Scientist: The surface this minibinder covers is a patch of strands and loops on a HicA-like toxin from Actinomycetes. The binder is helical and 71 residues long.

Target sequence: MNSDIADIVKWARSQEWTVVDDSKGYTRFYNPQGEYITNYPATPSRPNRRMADLKTALKKAGLPWPAPSRKEQRAQRKKGDAK

Starting binder: PSDAEIERTAEFDRLFRAFYQVNRDYERWHDAGMGDPAAGADPKRRFAALKARYSPRQLRLAFRRYLAENQ

Structure prediction before any mutation:
Amino acid sequence: MNSDIADIVKWARSQEWTVVDDSKGYTRFYNPQGEYITNYPATPSRPNRRMADLKTALKKAGLPWPAPSRKEQRAQRKKGDAK
Amino acid sequence: PSDAEIERTAEFDRLFRAFYQVNRDYERWHDAGMGDPAAGADPKRRFAALKARYSPRQLRLAFRRYLAENQ
């Protein structure tokens, strides 16, 4: 597994996704229903773009990303209170 | 019913065959260099049909078997 995706893999597994490294060097993402969604190569030619594409694919498939932080939850409260 | 009882049904055999083919087709499509997410509409449609017909528990059991057979 490429170390650049370690955080998103940990988060995906916490959300009941299954993440598997295969013998060809791909990391494969399956949603909680077992649907194949996307992969990430061990050696991406354009790491930043590939990371953005991965995040977009996972988010469209229903993985909440980025994970809501305590700061984001407090910001939502302030927005409601400002009225 | 138990997981084992579900897995013994002819209905489950049909589910697993379709489940296996959809995921395998999508994985092979990516591996062949057709990794364009927009072009993956057929496997997504086929998986949506499985979700509409079968329960989440049935799909989880099919996926567990899929992983065991693809290791």
């Amino acid at each position: 597994m490429n170390s650049d995706i370690a955080d998103i893999v940990k988060w995906a597994r916490s959300q009941e996704w299954t993440v598997v490294d295969d013998s060809k060097g791909y990391t494969r993402f399956y949603n909680p229903q077992g649907e194949y969604i996307t992969n990430y190569p061990a050696t991406p030619s354009r790491p930043n773009r590939r990371m953005a594409d991965l995040k977009t694919a996972l988010k469209k498939a229903g993985l909440p990303w980025p994970a809501p932080s305590r700061k984001e939850q407090r910001a939502q409260r302030k927005k409601g209170d400002a009225k | 019913p138990s997981d084992a009882e579900i897995e013994r049904t002819a209905e489950f055999d049909r589910l697993f065959r379709a489940f296996y083919q959809v995921n395998r087709d999508y994985e092979r499509w990516h591996d062949a260099g057709m990794g364009d997410p927009a072009a993956g509409a057929d496997p997504k449609r086929r998986f949506a049909a499985l979700k509409a017909r079968y329960s989440p528990r049935q799909l989880r059991l099919a996926f567990r078997r899929y992983l065991a057979e693809n290791q």

How should I read each trial?

Colleague: As a comparison with the incumbent, the best design so far, which receives the substitutions. Structures and binding effects alike are model predictions, and experiments might show something different.

Scientist: What happens with Leu59Val/Phe63Arg, in helix 4?

Colleague: It is expected to hurt badly. Binder Phe63 rests against target Thr18, Tyr30 and Gly34, while Leu59 grazes target Gln33. The variant has no reliable placement, perhaps because a charged arginine suits that uncharged patch poorly.

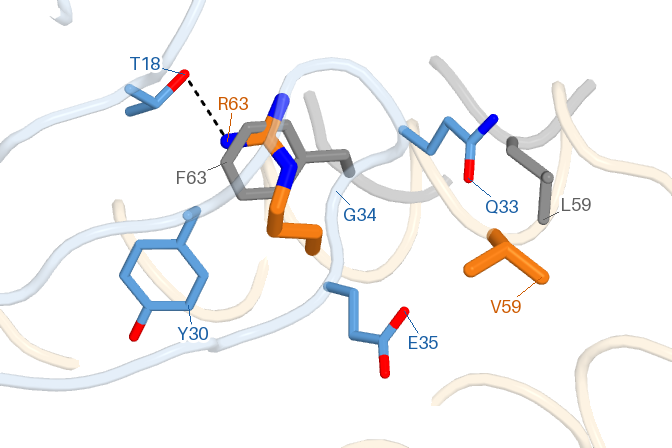
Phe63Arg and Leu59Val beside target Thr18, Tyr30, Gln33 and Gly34, with old side chains gray, new ones orange and target residues blue. Only one of the repeated predictions is pictured each time, with dashes for its possible hydrogen bonds; only those that persist from model to model count as bonds in the text.

Scientist: And Asp31Ala/Phe47Trp, in helices 2 and 3?

Colleague: The predicted effect is negative. Alanine gives up Asp31's salt bridge to target Arg28. Tryptophan keeps Phe47's packing on target Gln33, Gly34 and Glu35 and adds a hydrogen bond to Glu35. The lost charge pair or the larger ring may outweigh that gain.

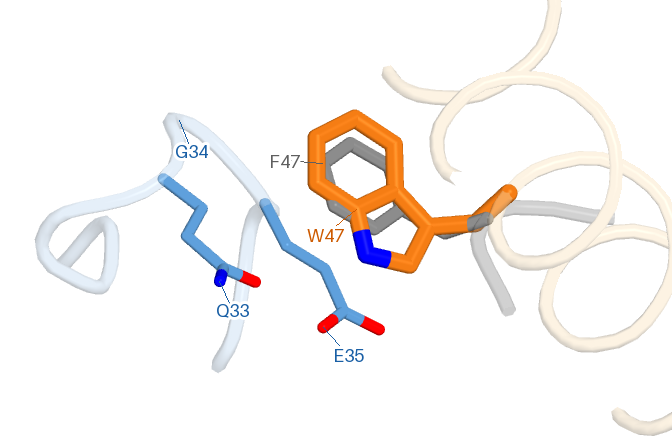
Phe47Trp beside target Gln33, Gly34 and Glu35.

Scientist: What about smaller side chains, with Glu27Ser/Phe47Val?

Colleague: The calculation strongly disfavors them. Glu27, in binder helix 2, hydrogen-bonds to target Tyr30 and lies against Tyr36, while binder Phe47 covers target Gln33 through Glu35. No dependable pose emerges, possibly because serine and valine cannot reach those partners.

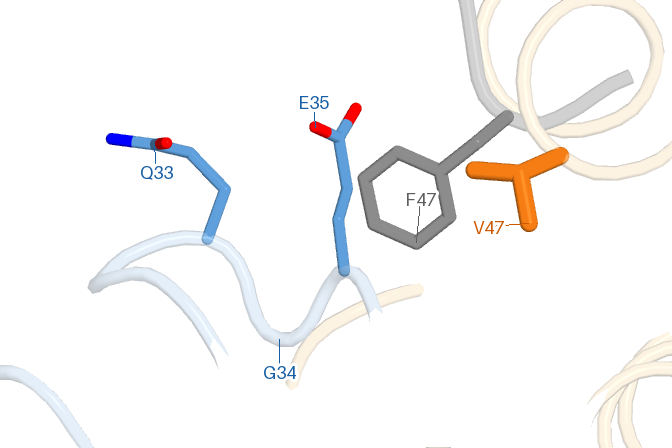
Phe47Val with target Gln33, Gly34 and Glu35.

Scientist: How does Asn23Phe/His30Phe fare, in helix 2?

Colleague: It is expected to help, and becomes the incumbent. Position 23 trades hydrogen bonds to the backbone of target Gly34 and Tyr36 for packing on Tyr30 and Gly34. Binder Phe30 covers target Arg28, Tyr30 and Tyr36, where histidine meets only Tyr36.

The binder shifts, so its Lys51 forms a salt bridge with target Glu35 and its Pro56 meets target Gln33, while its Phe19 and Glu27 lose their contacts. Broader nonpolar packing and the new charge pair plausibly repay the lost hydrogen bonds, though neither substitution can be credited alone.

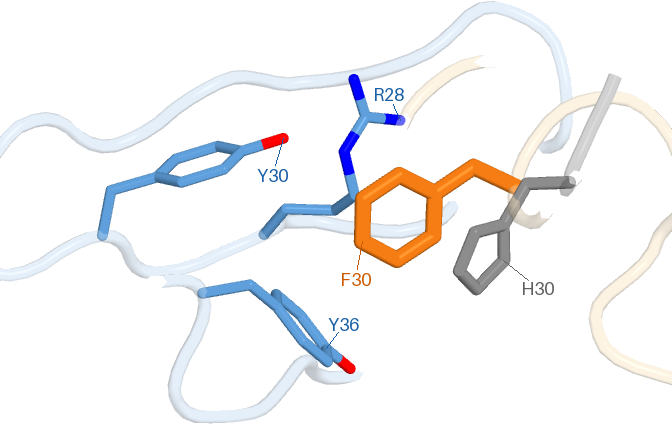
His30Phe near target Arg28, Tyr30 and Tyr36, with the old binder overlaid on the new pose.

Scientist: From that incumbent, what does Trp29Gln/Phe63Tyr do?

Colleague: Its predicted effect is strongly negative. Trp29, in binder helix 2, only brushes target Tyr36, whereas binder Phe63 sits against target Thr18, Tyr30, Gln33 and Gly34. The variant cannot be placed with confidence. The added hydroxyl may fit poorly, or losing tryptophan may unsettle the binder itself.

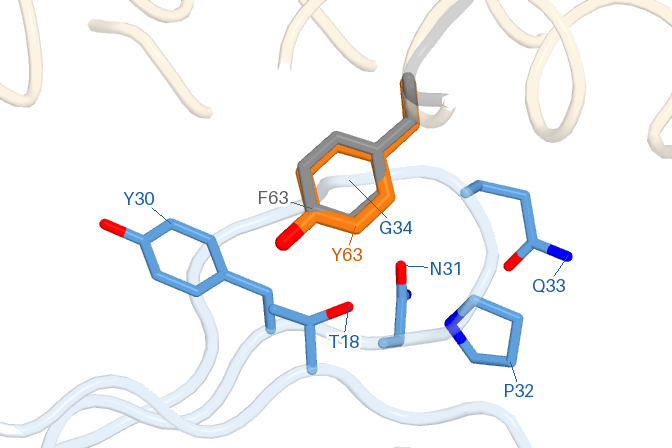
Phe63Tyr near target Thr18, Tyr30, Gln33 and Gly34, with the variant overlaid on the earlier pose.

Scientist: And Ala32Glu/Lys51Glu, in helices 2 and 3?

Colleague: That pair is heavily disfavored. Binder Ala32 just reaches target Lys24, and binder Lys51 pairs with target Glu35. The variant's pose is uncertain, but reversing the charge at 51 would probably turn attraction into repulsion.

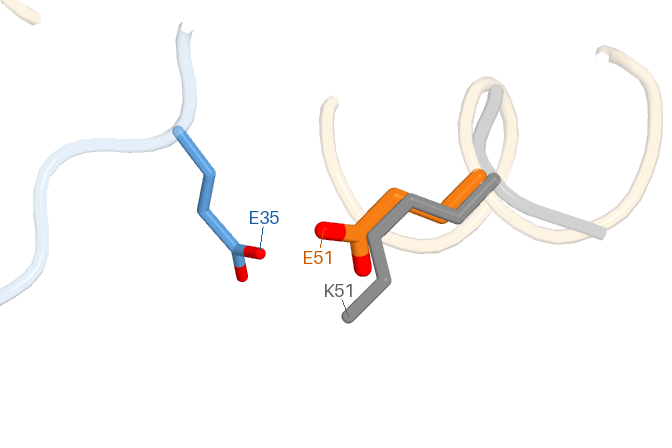
Lys51Glu near target Glu35, with the variant overlaid on the earlier pose.

Scientist: What comes of Asp3Gln/Ala41Glu, in helices 1 and 3?

Colleague: The predicted effect is about neutral, so the incumbent stays. Neither position holds a lasting contact with the target, before or after. A salt bridge appears between binder Arg64 and target Glu16, without evident benefit.

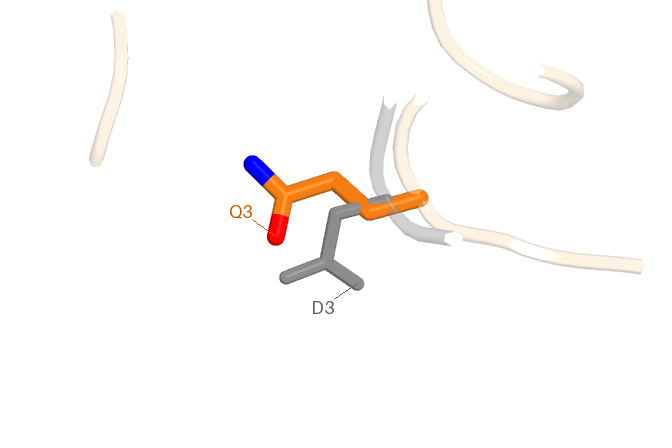
Asp3Gln, with no target residue near enough to draw.

Scientist: How about Arg60Trp/Leu67Phe, in helix 4?

Colleague: This is expected to hurt greatly. Binder Arg60 lies against the target loop at Pro32 and Gln33, and binder Leu67 skims target Thr18. With two bulky rings there, no trustworthy pose is found; they may crowd this side of the interface.

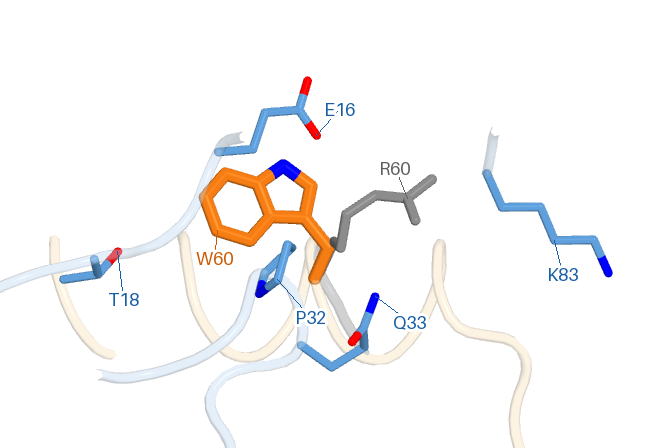
Arg60Trp near target Glu16, Thr18, Pro32 and Gln33, with the variant overlaid on the earlier pose.

Scientist: What does Tyr26Gln/Asp31Glu do in helix 2?

Colleague: The calculation favors it, and both substitutions carry forward. Binder Gln26 packs against target Tyr36, as the tyrosine does. Position 31 goes from a backbone hydrogen bond with target Lys24 to a glancing touch. These contacts don't explain the improvement.

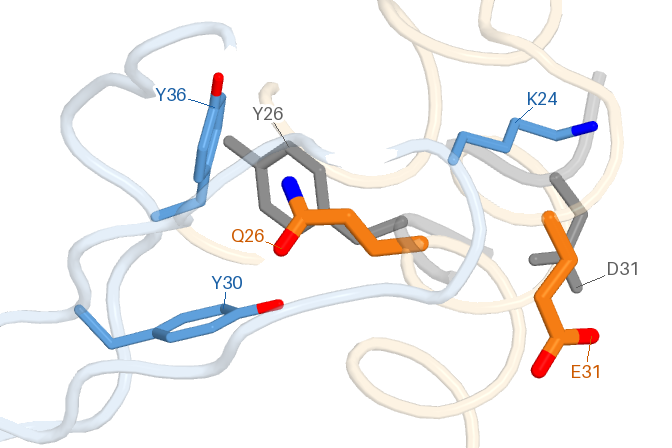
Tyr26Gln and Asp31Glu with target Lys24, Tyr30 and Tyr36.

Scientist: Then Phe23Asp/Glu31Gln?

Colleague: The predicted effect is large and negative. Asp23 keeps phenylalanine's contact with target Tyr30, adding a hydrogen bond to it and a salt bridge to Arg28. Position 31 still grazes target Lys24. But the binder moves, its Lys51 loses target Glu35, and its Glu27 approaches the like-charged target Asp22. The local polar gains seem not to cover the costs elsewhere.

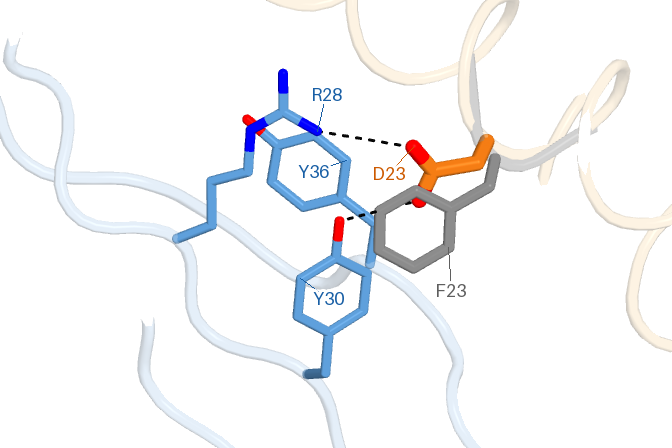
Phe23Asp near target Arg28, Tyr30 and Tyr36, with the old binder overlaid on the new pose.

Scientist: What if Phe23Asn/Phe30His restores those two starting residues?

Colleague: That is expected to hurt. Asn23 leaves target Tyr30 and regains its backbone hydrogen bonds. His30 loses target Arg28, keeps Tyr36, and reaches Thr38 and the Ile37 backbone. The pose shifts, detaching binder Lys51 and Pro56, which suggests the two phenylalanines together support the preferred arrangement.

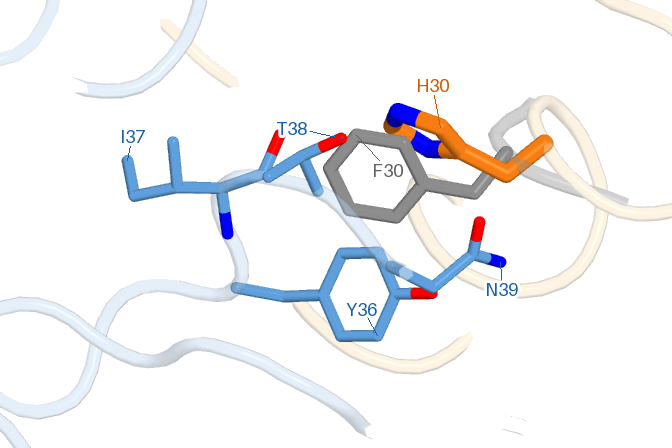
Phe30His near target Tyr36, Ile37 and Thr38, with the old binder overlaid on the new pose.

Scientist: And the trial with Glu31Met/Phe63Trp?

Colleague: It is disfavored by the calculation. Met31 turns a light touch on target Lys24 into a backbone hydrogen bond. Trp63 retains phenylalanine's partners and adds a hydrogen bond to target Thr18. However, binder Gln26 comes off target Tyr36. The larger ring may seat less well, though the contacts leave the cause unclear.

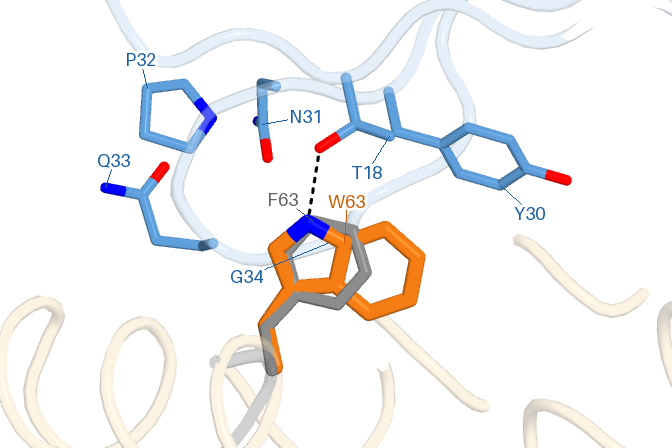
Phe63Trp with target Thr18, Tyr30, Gln33 and Gly34.

Scientist: How does Phe30Asp/Glu31Val compare?

Colleague: It is expected neither to help nor to hurt, and isn't kept. Asp30 exchanges the ring's packing on target Arg28 and Tyr36 for a salt bridge to Lys24. Val31 now lies against target Tyr26, Tyr36 and Asn39, and binder Gln26 gains hydrogen bonds. These may compensate for the missing ring.

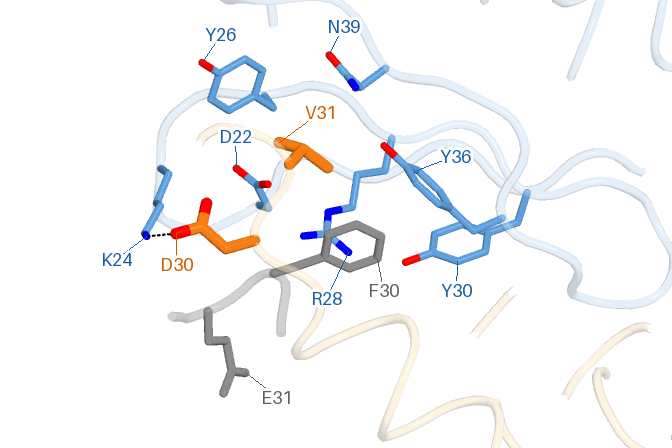
Phe30Asp and Glu31Val among target Lys24, Tyr26, Arg28, Tyr36 and Asn39.

Scientist: What about Phe30His/Phe47Arg?

Colleague: Here the predicted effect is negative. His30 keeps target Arg28 and Tyr36 and adds Tyr30. Arg47 bonds to the target Gln33 backbone and stays on Glu35, but leaves Gly34. Binder Gln26, Lys51 and Arg60 each lose packing, which new polar contacts from binder Glu31 apparently fail to offset.

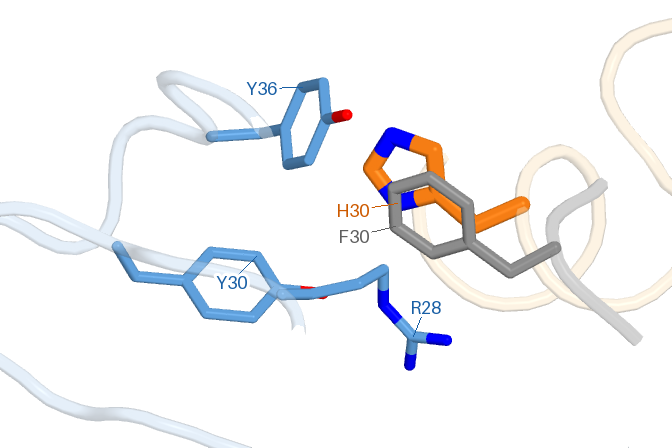
Phe30His beside target Arg28, Tyr30 and Tyr36.

Scientist: And Phe30Tyr/Glu31Lys?

Colleague: The calculation has no real preference, so the incumbent stands. The new tyrosine keeps target Tyr36 but loses Arg28, and Lys31, like the glutamate, hardly engages the target. Binder Gln26 gains hydrogen bonds to the backbone of target Gly34 and Tyr36, perhaps balancing the loss.

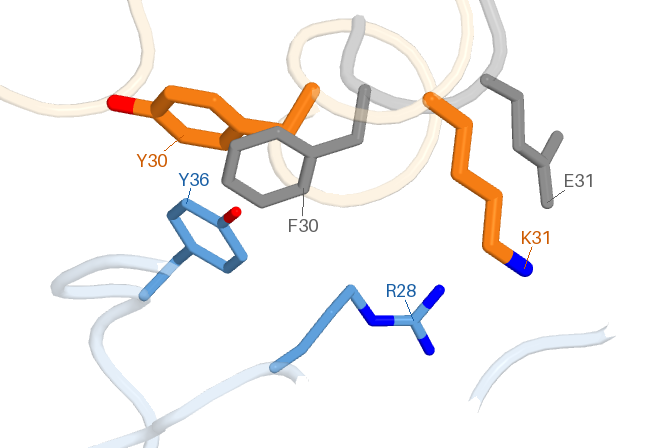
Phe30Tyr and Glu31Lys near target Arg28 and Tyr36, with the old binder overlaid on the new pose.

Scientist: What is the outcome of Phe23Met/Glu31Tyr?

Colleague: It is strongly disfavored. Met23 preserves the packing on target Tyr30 and adds Gly34. Tyr31 hydrogen-bonds to target Arg28, where glutamate only brushes Lys24, and binder Gln26 and Phe30 also gain contacts. Nothing in these gains accounts for so large a drop.

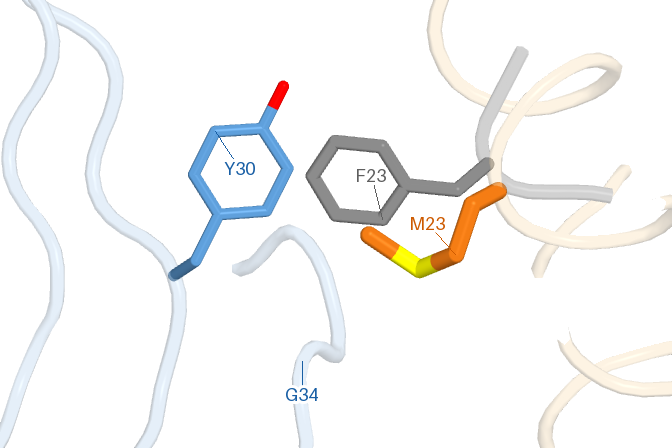
Phe23Met beside target Tyr30 and Gly34.

Scientist: How about Phe23Arg/Phe47Tyr?

Colleague: The pair is expected to hurt. Arg23 still lies on target Tyr30. Tyr47 keeps target Gly34 and Glu35 and adds a hydrogen bond to the Gln33 backbone, but binder Lys51 loses its packing on Glu35. Taking these more polar groups out of water may cost more than they recover.

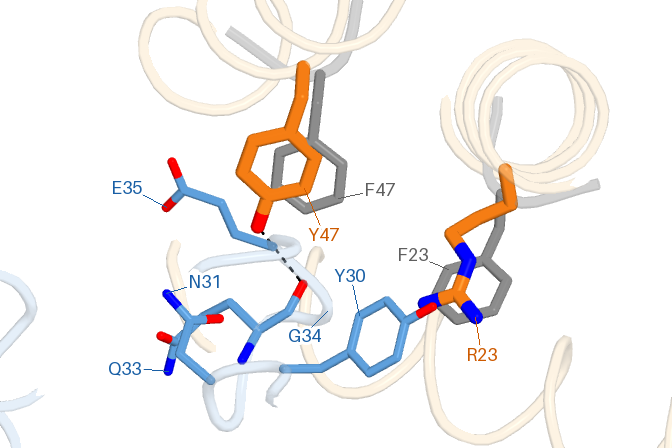
Phe47Tyr and Phe23Arg with target Tyr30, Gln33, Gly34 and Glu35.

Scientist: And Phe23Met/Glu69Leu?

Colleague: The predicted effect is positive, making this the incumbent. Met23 packs against target Tyr30 as phenylalanine does, and binder Glu31 gains a backbone hydrogen bond to target Lys24. Position 69, in helix 4, has no persistent target contact either way. Methionine's flexibility might suit the site, or leucine might stabilize the helix. Since Phe23Met fares so differently alongside Glu31Tyr, the accompanying substitution evidently matters.

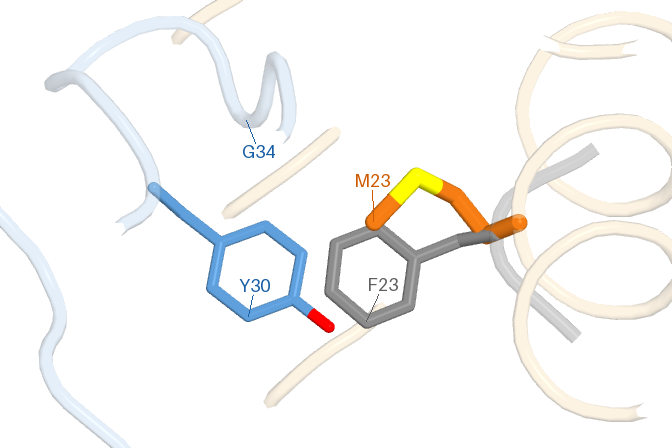
Phe23Met with target Tyr30 and Gly34.

Scientist: What does Phe30His/Phe63Val do to that design?

Colleague: The calculation disfavors it by a wide margin. His30 keeps target Tyr36 but loses Arg28, and Val63 keeps target Tyr30 and Gly34 but loses Thr18 and Gln33. The binder shifts, its Phe19 and Glu27 gaining contacts while its Glu31, Met34 and Lys51 lose some. The smaller side chains probably cover too little surface to hold the pose.

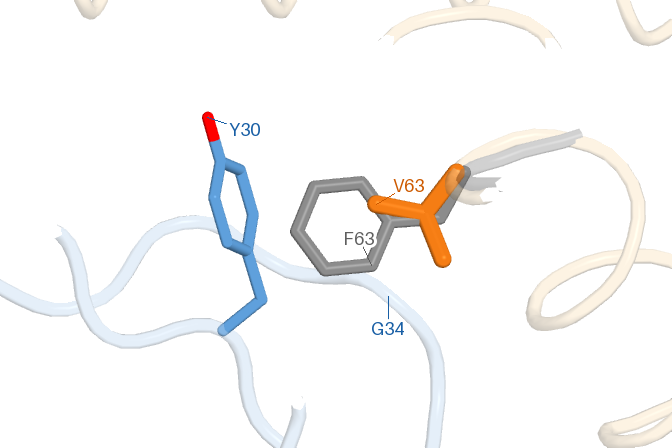
Phe63Val near target Tyr30 and Gly34, with the old binder overlaid on the new pose.

Scientist: Which design is best overall?

Colleague: The one carrying Asn23Met/Tyr26Gln/His30Phe/Asp31Glu/Glu69Leu. It is strongly favored over the start, and its interface is predicted with confidence.

Final binder: PSDAEIERTAEFDRLFRAFYQVMRDQERWFEAGMGDPAAGADPKRRFAALKARYSPRQLRLAFRRYLALNQ

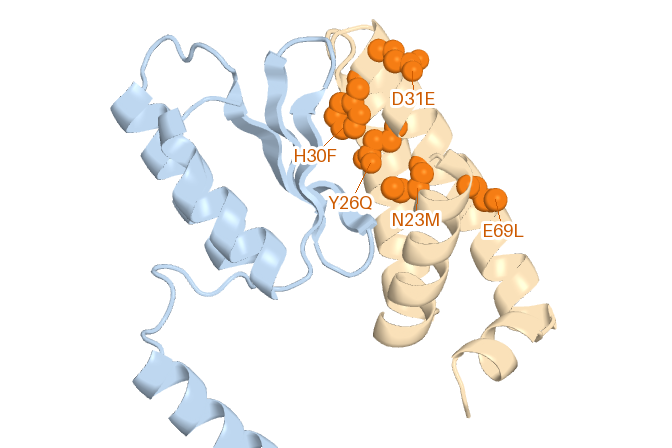
The final complex, with the target pale blue, the binder pale orange and side chains that differ from the start as orange spheres.

Scientist: So what does this target want from a binder?

Colleague: Substitutions come in pairs here, so preferences at single positions are inferences. The predictions favor phenylalanine at binder position 63, over target Thr18, Tyr30, Gln33 and Gly34, and at 47, over target Gly34 and Glu35. Glycine has no side chain, which lets a flat nonpolar ring approach closely. Every replacement at either position, even tyrosine or tryptophan, belongs to a disfavored variant.

In helix 2, they favor methionine or phenylalanine at 23, against target Tyr30. Binder Phe30 covers target Arg28 and Tyr36, supported by binder Gln26 on that tyrosine and binder Glu27 paired with that arginine. Position 30 tolerates tyrosine or aspartate with the accompanying changes at 31, while every return to histidine is disfavored.

They also favor keeping binder Lys51 positive opposite target Glu35, and binder Pro56, Leu59 and Arg60 along the target loop around Gln33. They argue against charge at 23, extra aromatic bulk at 60 and 67 together, and new hydrogen bonds gained at the expense of existing packing.